Substitutions in a nanobody modelled against a VRR-NUC domain-containing protein

The target was a VRR-NUC domain-containing protein from Bacillota.

Target sequence: MLESSLEKRLVRDVEKAGGLCWKIGQNGKPDRMCLLPDGKAVFVEMKRPGEEPRPLQKKMHRRLRSLGFTVEVIDSQEGIEVFIREIRTASLSGLRD

Starting nanobody, numbered sequentially along the chain: QVQLVESGGGLVQPGGSLRLSCAASGSTSGIIAIGWYRQAPGEQRESVASMPILNKPNYADSVKGRFTISRDNAKNTVALQMNSLKPEDTAVYYCHALSIVNGDLPDYWGQGTQVTVSS

Computed backbone of the complex, before any changes:
């Protein structure tokens, strides 16, 4: 499956869950910044199945985490499903809490 | 297009306190994190404290429990309260903003303010 097809699926599913998923076009930066319904910001790096982030990307991920952001690496449709489930679970908890 | 101006640096004895302030102006609506880096002579610039949008502040291990980042009531300002200062905290402190603009993530830097912790 193409990385771009996974990214298109991610955007659609985040929006259906009530979030926003903004494109980042800068080389070496994660593909997306997602704003979630529970009020959190998460950077997402899309990869082909089994592919790891490149050294430049790993360095940027460490930097973003040091600024307090969450960074996820997603390489499959199953990874998207897990991510969306976590969004929905966090939204329910935030609603009660 | 973001301008950052630091203030509050100075000379202080070990164990003392300082409060740094950073005023942001210009195209500030795109800022997604604002905070502080520092650079000692001959060293690499390092993150000290950061206030990302929506998420809780993050701190370098060396300053946890001693430094507190906060947003001032005056809007578009961020402050760094530095307590229990040590000689190793001596550095130029830079205000830093990370923005999201038209799909890019530009960084903006202040000019820096000197903090010196010495007897």
């Amino acid at each position: 499956m193409l990385e771009s097809s996974l990214e298109k699926r991610l955007v659609r599913d985040v929006e259906k869950a009530g979030g926003l998923c903004w494109k980042i076009g800068q080389n070496g930066k994660p593909d997306r910044m997602c704003l979630l319904p529970d009020g959190k910001a998460v950077f997402v790096e899309m990869k082909r199945p089994g592919e790891e982030p490149r050294p430049l990307q790993k360095k940027m991920h460490r930097r973003l985490r040091s600024l307090g952001f969450t960074v996820e690496v997603i390489d499959s449709q199953e990874g998207i499903e897990v991510f969306i489930r976590e969004i929905r679970t966090a939204s329910l908890s935030g609603l009660r809490d | 297009q973001v301008q950052l101006v630091e203030s509050g640096g100075g000379l202080v004895q070990p164990g003392g306190s300082l409060r740094l302030s950073c005023a942001a102006s210009g195209s500030t609506s795109g800022i997604i994190a604002i905070g502080w880096y520092r650079q000692a002579p001959g060293e690499q610039r390092e993150s000290v404290a950061s206030m990302p949008i929506l998420n809780k502040p993050n701190y370098a291990d060396s300053v946890k429990g001693r430094f507190t980042i906060s947003r001032d009531n005056a809007k578009n300002t961020v402050a760094l309260q530095m307590n229990s200062l040590k000689p190793e905290d001596t550095a130029v402190y830079y205000c830093h903003a990370l923005s999201i603009v038209n799909g890019d993530l530009p960084d903006y830097w202040g000019q820096g303010t000197q903090v010196t912790v010495s007897s």

All structures and binding effects described here were computed, and would need to be confirmed by experiment.

(1) The nanobody substitution p.Gly103Gln, in CDR3, ranked worse than the starting design, which remained the incumbent. Gly103 had made a backbone-to-backbone hydrogen bond with Gly25 in a target loop. Glutamine can in principle form the same bond, but the candidate could not be placed reliably on the target, and the contacts did not explain the result.

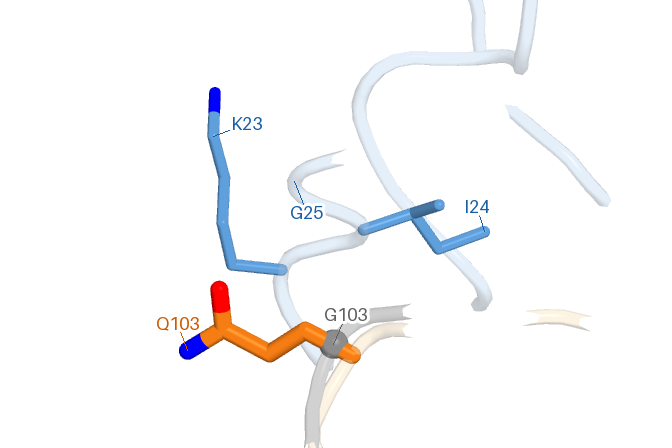
Close-up of p.Gly103Gln near target Lys23, Ile24 and Gly25, with the old residue in gray, the new one in orange and target residues in blue. These views use one predicted model apiece and draw its polar contacts as dashes; the text follows the consensus of the predictions, so the two can differ.

(2) The candidate p.Gly103Asp + p.Asp107Thr was less likely to bind, by the model, and was not kept. In the incumbent, Gly103 bonded to the backbone of target Gly25, and Asp107, also in CDR3, formed a salt bridge with Arg63 on a target helix. The new binding mode was uncertain. Uncharged threonine cannot form a salt bridge, a plausible cost, although the two substitutions were not separated.

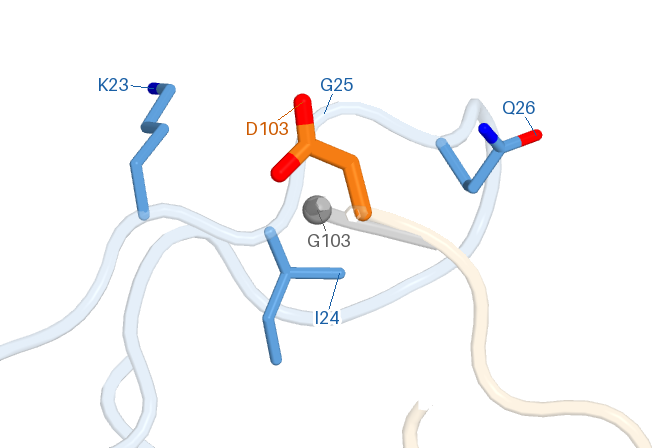
Close-up of p.Gly103Asp with target Lys23, Ile24, Gly25 and Gln26.

(3) In CDR3, p.Leu98Lys was predicted to destabilize the complex and was discarded. Leu98 had only grazed target Leu64, Leu67 and Phe69, and no dependable arrangement emerged with lysine. Those neighbours are all hydrophobic, so the substitution may have brought a charge into surroundings that offered little compensation for the water it would shed.

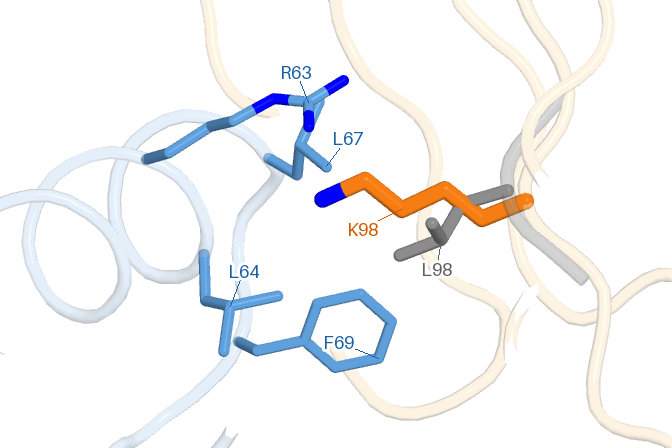
The p.Leu98Lys variant laid onto the earlier design's pose, with target Arg63, Leu64, Leu67 and Phe69.

(4) Two CDR2 substitutions, p.Ser50Arg + p.Asn55Phe, together ranked worse than the incumbent. Ser50 had packed against target Leu67 and hydrogen-bonded to its backbone, while Asn55 had bonded to the backbone of target Ala41 and Gly68. The model did not settle on a position for this candidate. Arginine is much longer than serine, and phenylalanine lacks the amide of asparagine, so either could have disturbed this close recognition of the target's main chain.

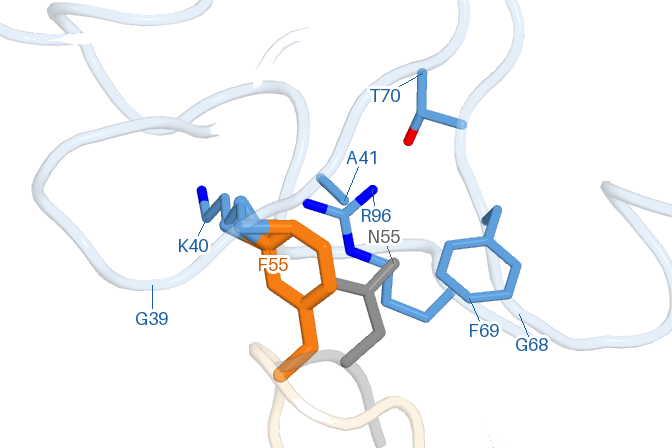
Close-up of p.Asn55Phe with target Gly39, Lys40, Ala41, Gly68, Phe69, Thr70 and Arg96.

(5) The single substitution p.Ser50Gly was predicted to be harmful, leaving the incumbent unchanged. Glycine removed the side chain that had rested on target Leu67 and could hydrogen-bond to its backbone, and the resulting complex was poorly defined. Taken with the arginine candidate, this suggested that the site favored a small polar side chain.

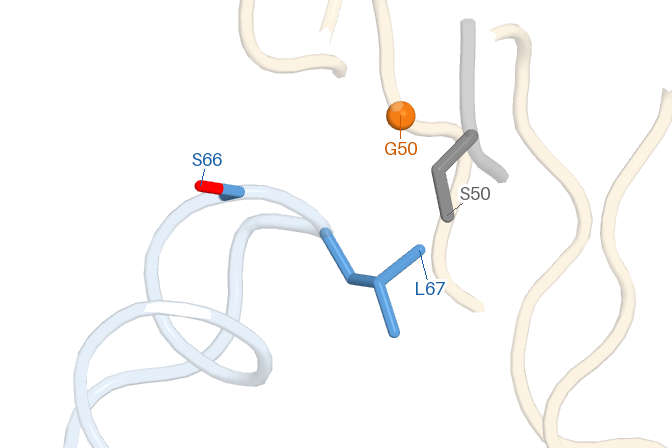
Close-up of p.Ser50Gly with target Ser66 and Leu67.

(6) With p.Leu54Ile in CDR2, the nanobody was less likely to bind, by the model, and the substitution was dropped. Leu54 had lain against Gly39 and Lys40 in a target strand, whereas the isoleucine candidate had no trustworthy placement. The two residues are equal in size and similarly hydrophobic, but isoleucine branches closer to the backbone, so shape may have mattered here.

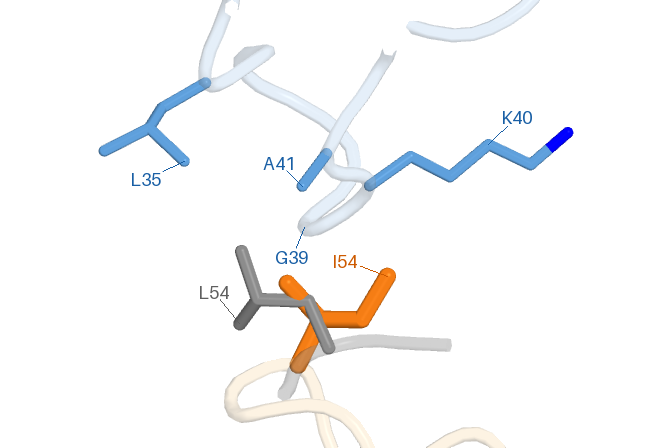
Close-up of p.Leu54Ile with target Leu35, Gly39, Lys40 and Ala41.

(7) The CDR3 candidate p.Leu105Tyr ranked worse and was set aside. Leu105 had nestled against target Ile24, Lys29 and Phe43, with its backbone hydrogen-bonded to target Gln26. How the tyrosine variant would sit remained unresolved. A rigid ring ending in a hydroxyl may have been too large or too polar for a site that accommodated leucine.

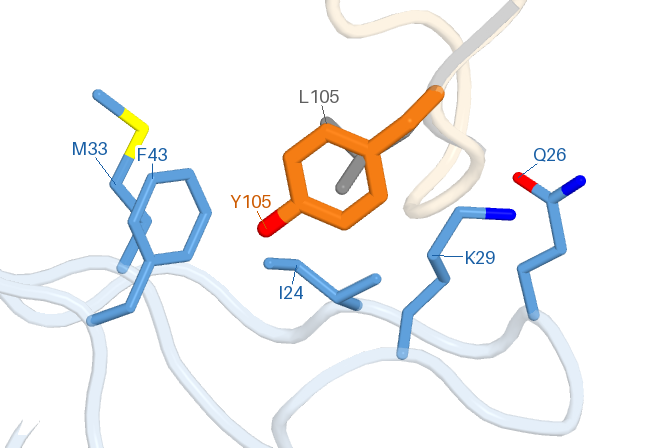
The p.Leu105Tyr variant laid onto the earlier design's pose, with target Ile24, Gln26, Lys29, Met33 and Phe43.

(8) The substitution p.Leu98Tyr was predicted to destabilize the complex, and the starting design was retained. The light contact of Leu98 with target Leu64, Leu67 and Phe69 might have suggested spare room, but the larger residue gave no reliable model of the interface. Since lysine had also fared worse, the position appeared to prefer a nonpolar side chain of moderate size.

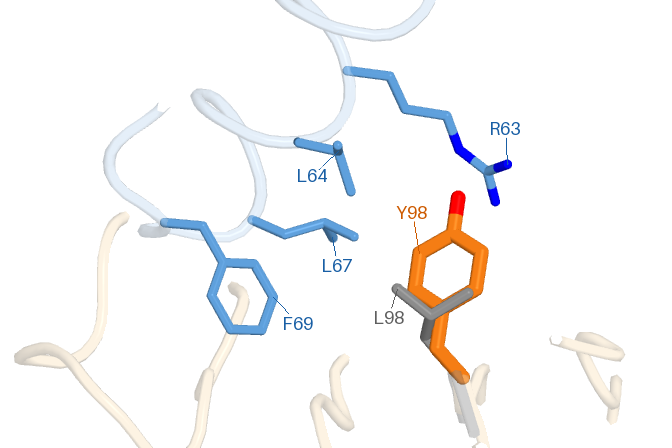
The p.Leu98Tyr variant laid onto the earlier design's pose, with target Arg63, Leu64, Leu67 and Phe69.

(9) The CDR3 substitution p.Asp104Leu ranked far better than the starting design and became the incumbent. Asp104 had scarcely reached Gln26 in the target loop, whereas Leu104 packed against it. The extra side-chain carbon surface may have allowed a closer fit against the glutamine. This local change was modest, however, and may not have accounted for the whole gain.

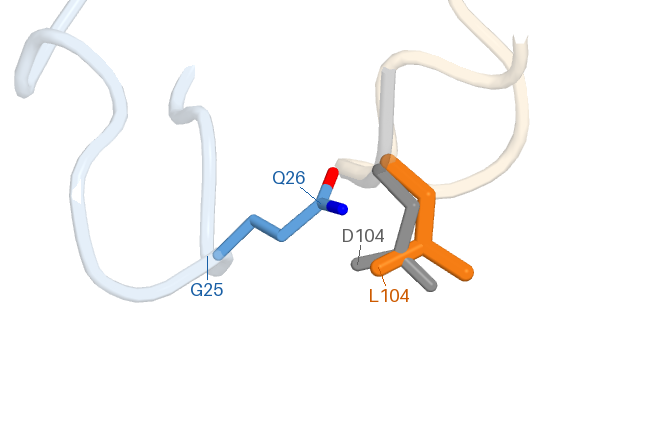
Close-up of p.Asp104Leu with target Gly25 and Gln26.

(10) Applied to the incumbent carrying Leu104, p.Ser50Gly was predicted to be very harmful and was not adopted. Ser50 still packed on target Leu67 and bonded to its backbone in that incumbent, and without the serine the nanobody's position again became uncertain. The gain in CDR3 apparently could not make up for removing this CDR2 side chain.

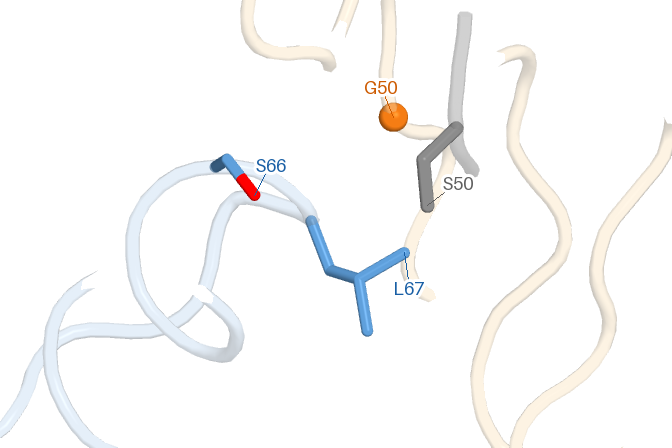
Close-up of p.Ser50Gly with target Ser66 and Leu67.

(11) The pair p.Ile32Phe + p.His96Trp made binding much less likely, by the model, and the incumbent stood. Ile32 in CDR1 had packed against target Met33 and Phe69, and His96 in CDR3 had hydrogen-bonded to target Arg63. No well-supported complex was obtained. Both replacements added bulk where contact already existed, so crowding was a reasonable inference, but it could not be assigned to either one.

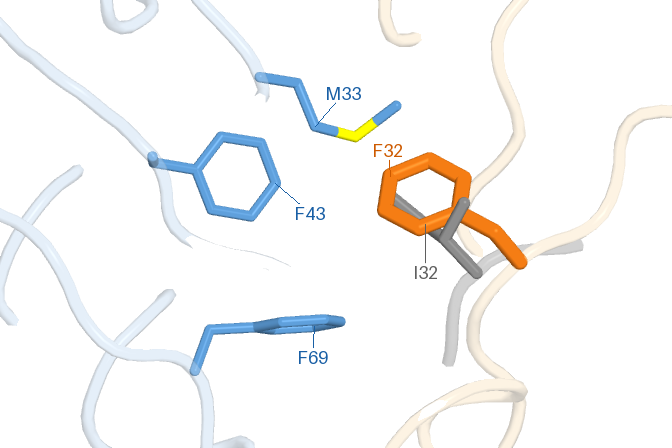
Close-up of p.Ile32Phe with target Met33, Phe43 and Phe69.

(12) The candidate p.Asp107Tyr ranked far worse and was discarded. Tyr107 packed against target Arg63, replacing the salt bridge made by Asp107. Elsewhere, nanobody Leu98 gained packing on target Leu67, but framework Tyr37 lost its hydrogen bond to Arg63 and CDR2 Ile53 lost its contact with target Met33. This substitution isolated position 107, and suggested that the aspartate both paired with the arginine's charge and helped hold it for other partners. The new packing appeared to be a poor replacement.

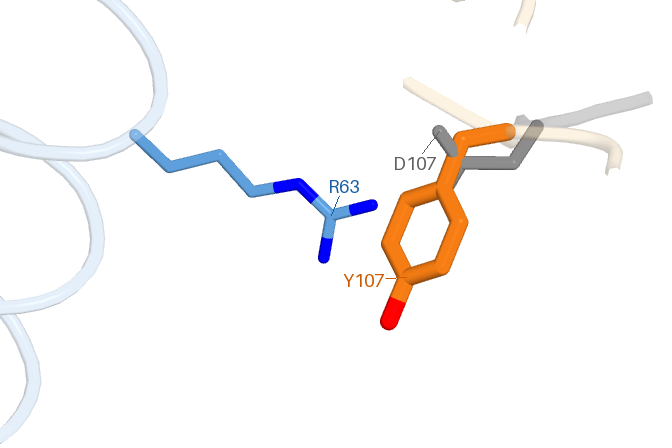
Close-up of p.Asp107Tyr with target Arg63.

(13) Combining p.Asn58Arg + p.Asp107Gly was predicted to destabilize the complex greatly, and neither was carried forward. Asn58 in CDR2 had hydrogen-bonded to the backbone of target Ser66 and packed on target Gly68, while Asp107 had paired with target Arg63. The candidate's orientation could not be established. Removal of the carboxylate was a likely contributor, given the tyrosine result, leaving the effect of Arg58 unknown.

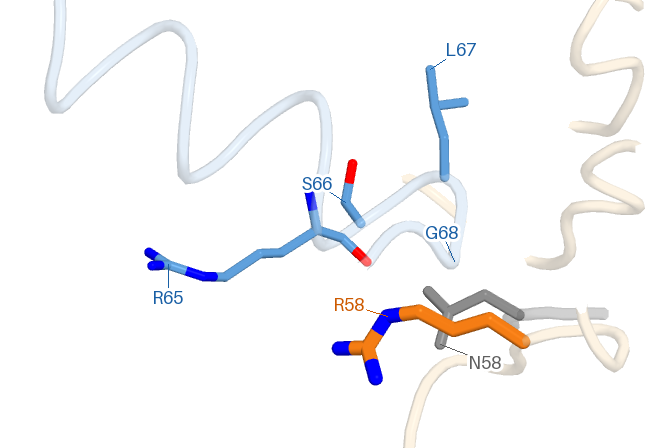
Close-up of p.Asn58Arg with target Arg65, Ser66, Leu67 and Gly68.

(14) The candidate p.Asn58Ala + p.Leu104Glu ranked better and became the incumbent. Ala58 gave up the hydrogen bond to target Ser66 and only brushed Ser66, Leu67 and Gly68, so that bond was dispensable in this setting. Glu104 packed on target Gln26 as leucine had. Because glutamate is charged like the original aspartate but longer, reach may have mattered more than hydrophobicity at position 104. The contacts did not explain the improvement, and neither substitution could be credited alone.

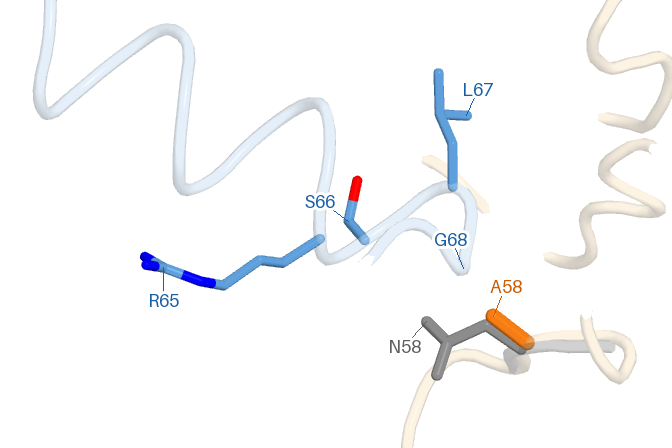
Close-up of p.Asn58Ala with target Arg65, Ser66, Leu67 and Gly68.

(15) Introduced alongside Ala58 and Glu104, p.Gly103Gln was predicted to be helpful and was carried forward. Gln103 kept the backbone hydrogen bond to target Gly25 and added packing against target Lys23 and Ile24, which plausibly accounted for the gain. The same substitution had ranked worse in the starting design, so its effect depended on the surrounding sequence. The change at adjacent position 104 was one possible cause, although position 58 also differed.

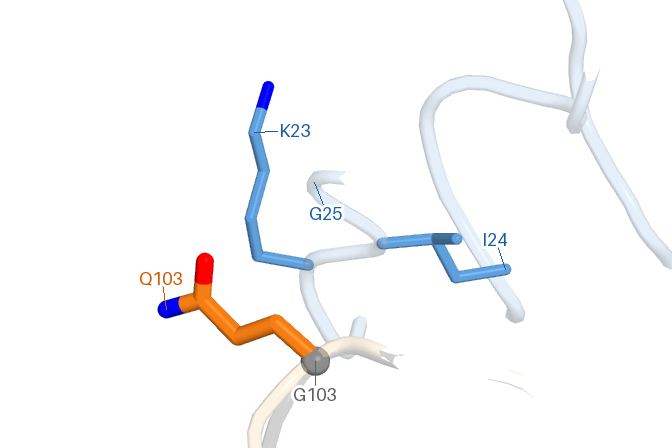
Close-up of p.Gly103Gln with target Lys23, Ile24 and Gly25.

(16) With p.Pro52Val + p.Asp107Leu, the nanobody ranked far worse, and the incumbent was kept. Pro52 in CDR2 had packed against target Gly68 and Phe69, and Asp107 had maintained its salt bridge to target Arg63. The model offered no firm placement for the candidate. Leucine could not supply the negative charge, and valine may have loosened a loop that proline had constrained, but their separate effects were not determined.

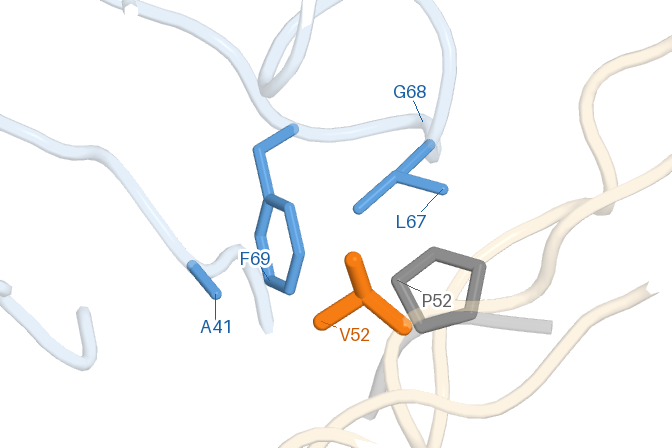
The p.Pro52Val variant laid onto the earlier design's pose, with target Ala41, Leu67, Gly68 and Phe69.

The best design overall was candidate 15, which differed from the start by p.Asn58Ala + p.Gly103Gln + p.Asp104Glu. It ranked far better than the starting nanobody, and its interface was predicted with confidence.

Final sequence: QVQLVESGGGLVQPGGSLRLSCAASGSTSGIIAIGWYRQAPGEQRESVASMPILNKPAYADSVKGRFTISRDNAKNTVALQMNSLKPEDTAVYYCHALSIVNQELPDYWGQGTQVTVSS

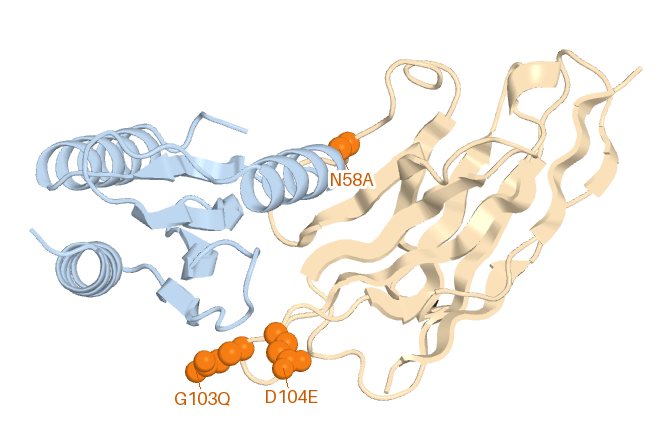
The whole final complex, with the target in pale blue, the nanobody in pale orange and side chains that differ from the start as orange spheres.

The predictions favored a binder that met target Arg63 with a negative charge and supporting hydrogen bonds, supplied here by Asp107, Tyr37 and His96. They also favored nonpolar packing on target Met33, Leu67 and Phe69, shared among nanobody Ile32, Ala33, Tyr37, Pro52 and Ile53, with Leu54 lying on target Leu35, Gly39 and Lys40. Small polar side chains, Ser50 and Asn55, engaged the target backbone at Leu67 and at Ala41 and Gly68, respectively. Several of these positions were never varied alone, so their roles rested mainly on the modelled contacts.

Along the target stretch from Trp22 to Gln26, the predictions favored close coverage by CDR3. Ile100 lay on Trp22, and Leu105 packed against Ile24 and the nearby Lys29 and Phe43. Position 104 appeared to need enough reach to pack on Gln26, which leucine and glutamate both provided. Glutamine at position 103 added contact with Lys23 and Ile24, but was favored only in the design carrying Ala58 and Glu104.

The changes to avoid, according to the predictions, were loss of the charge at position 107, removal of the Ser50 side chain, lysine or tyrosine at 98, tyrosine at 105 and isoleucine at 54. Paired enlargements at 32 and 96, or at 50 and 55, were also disfavored.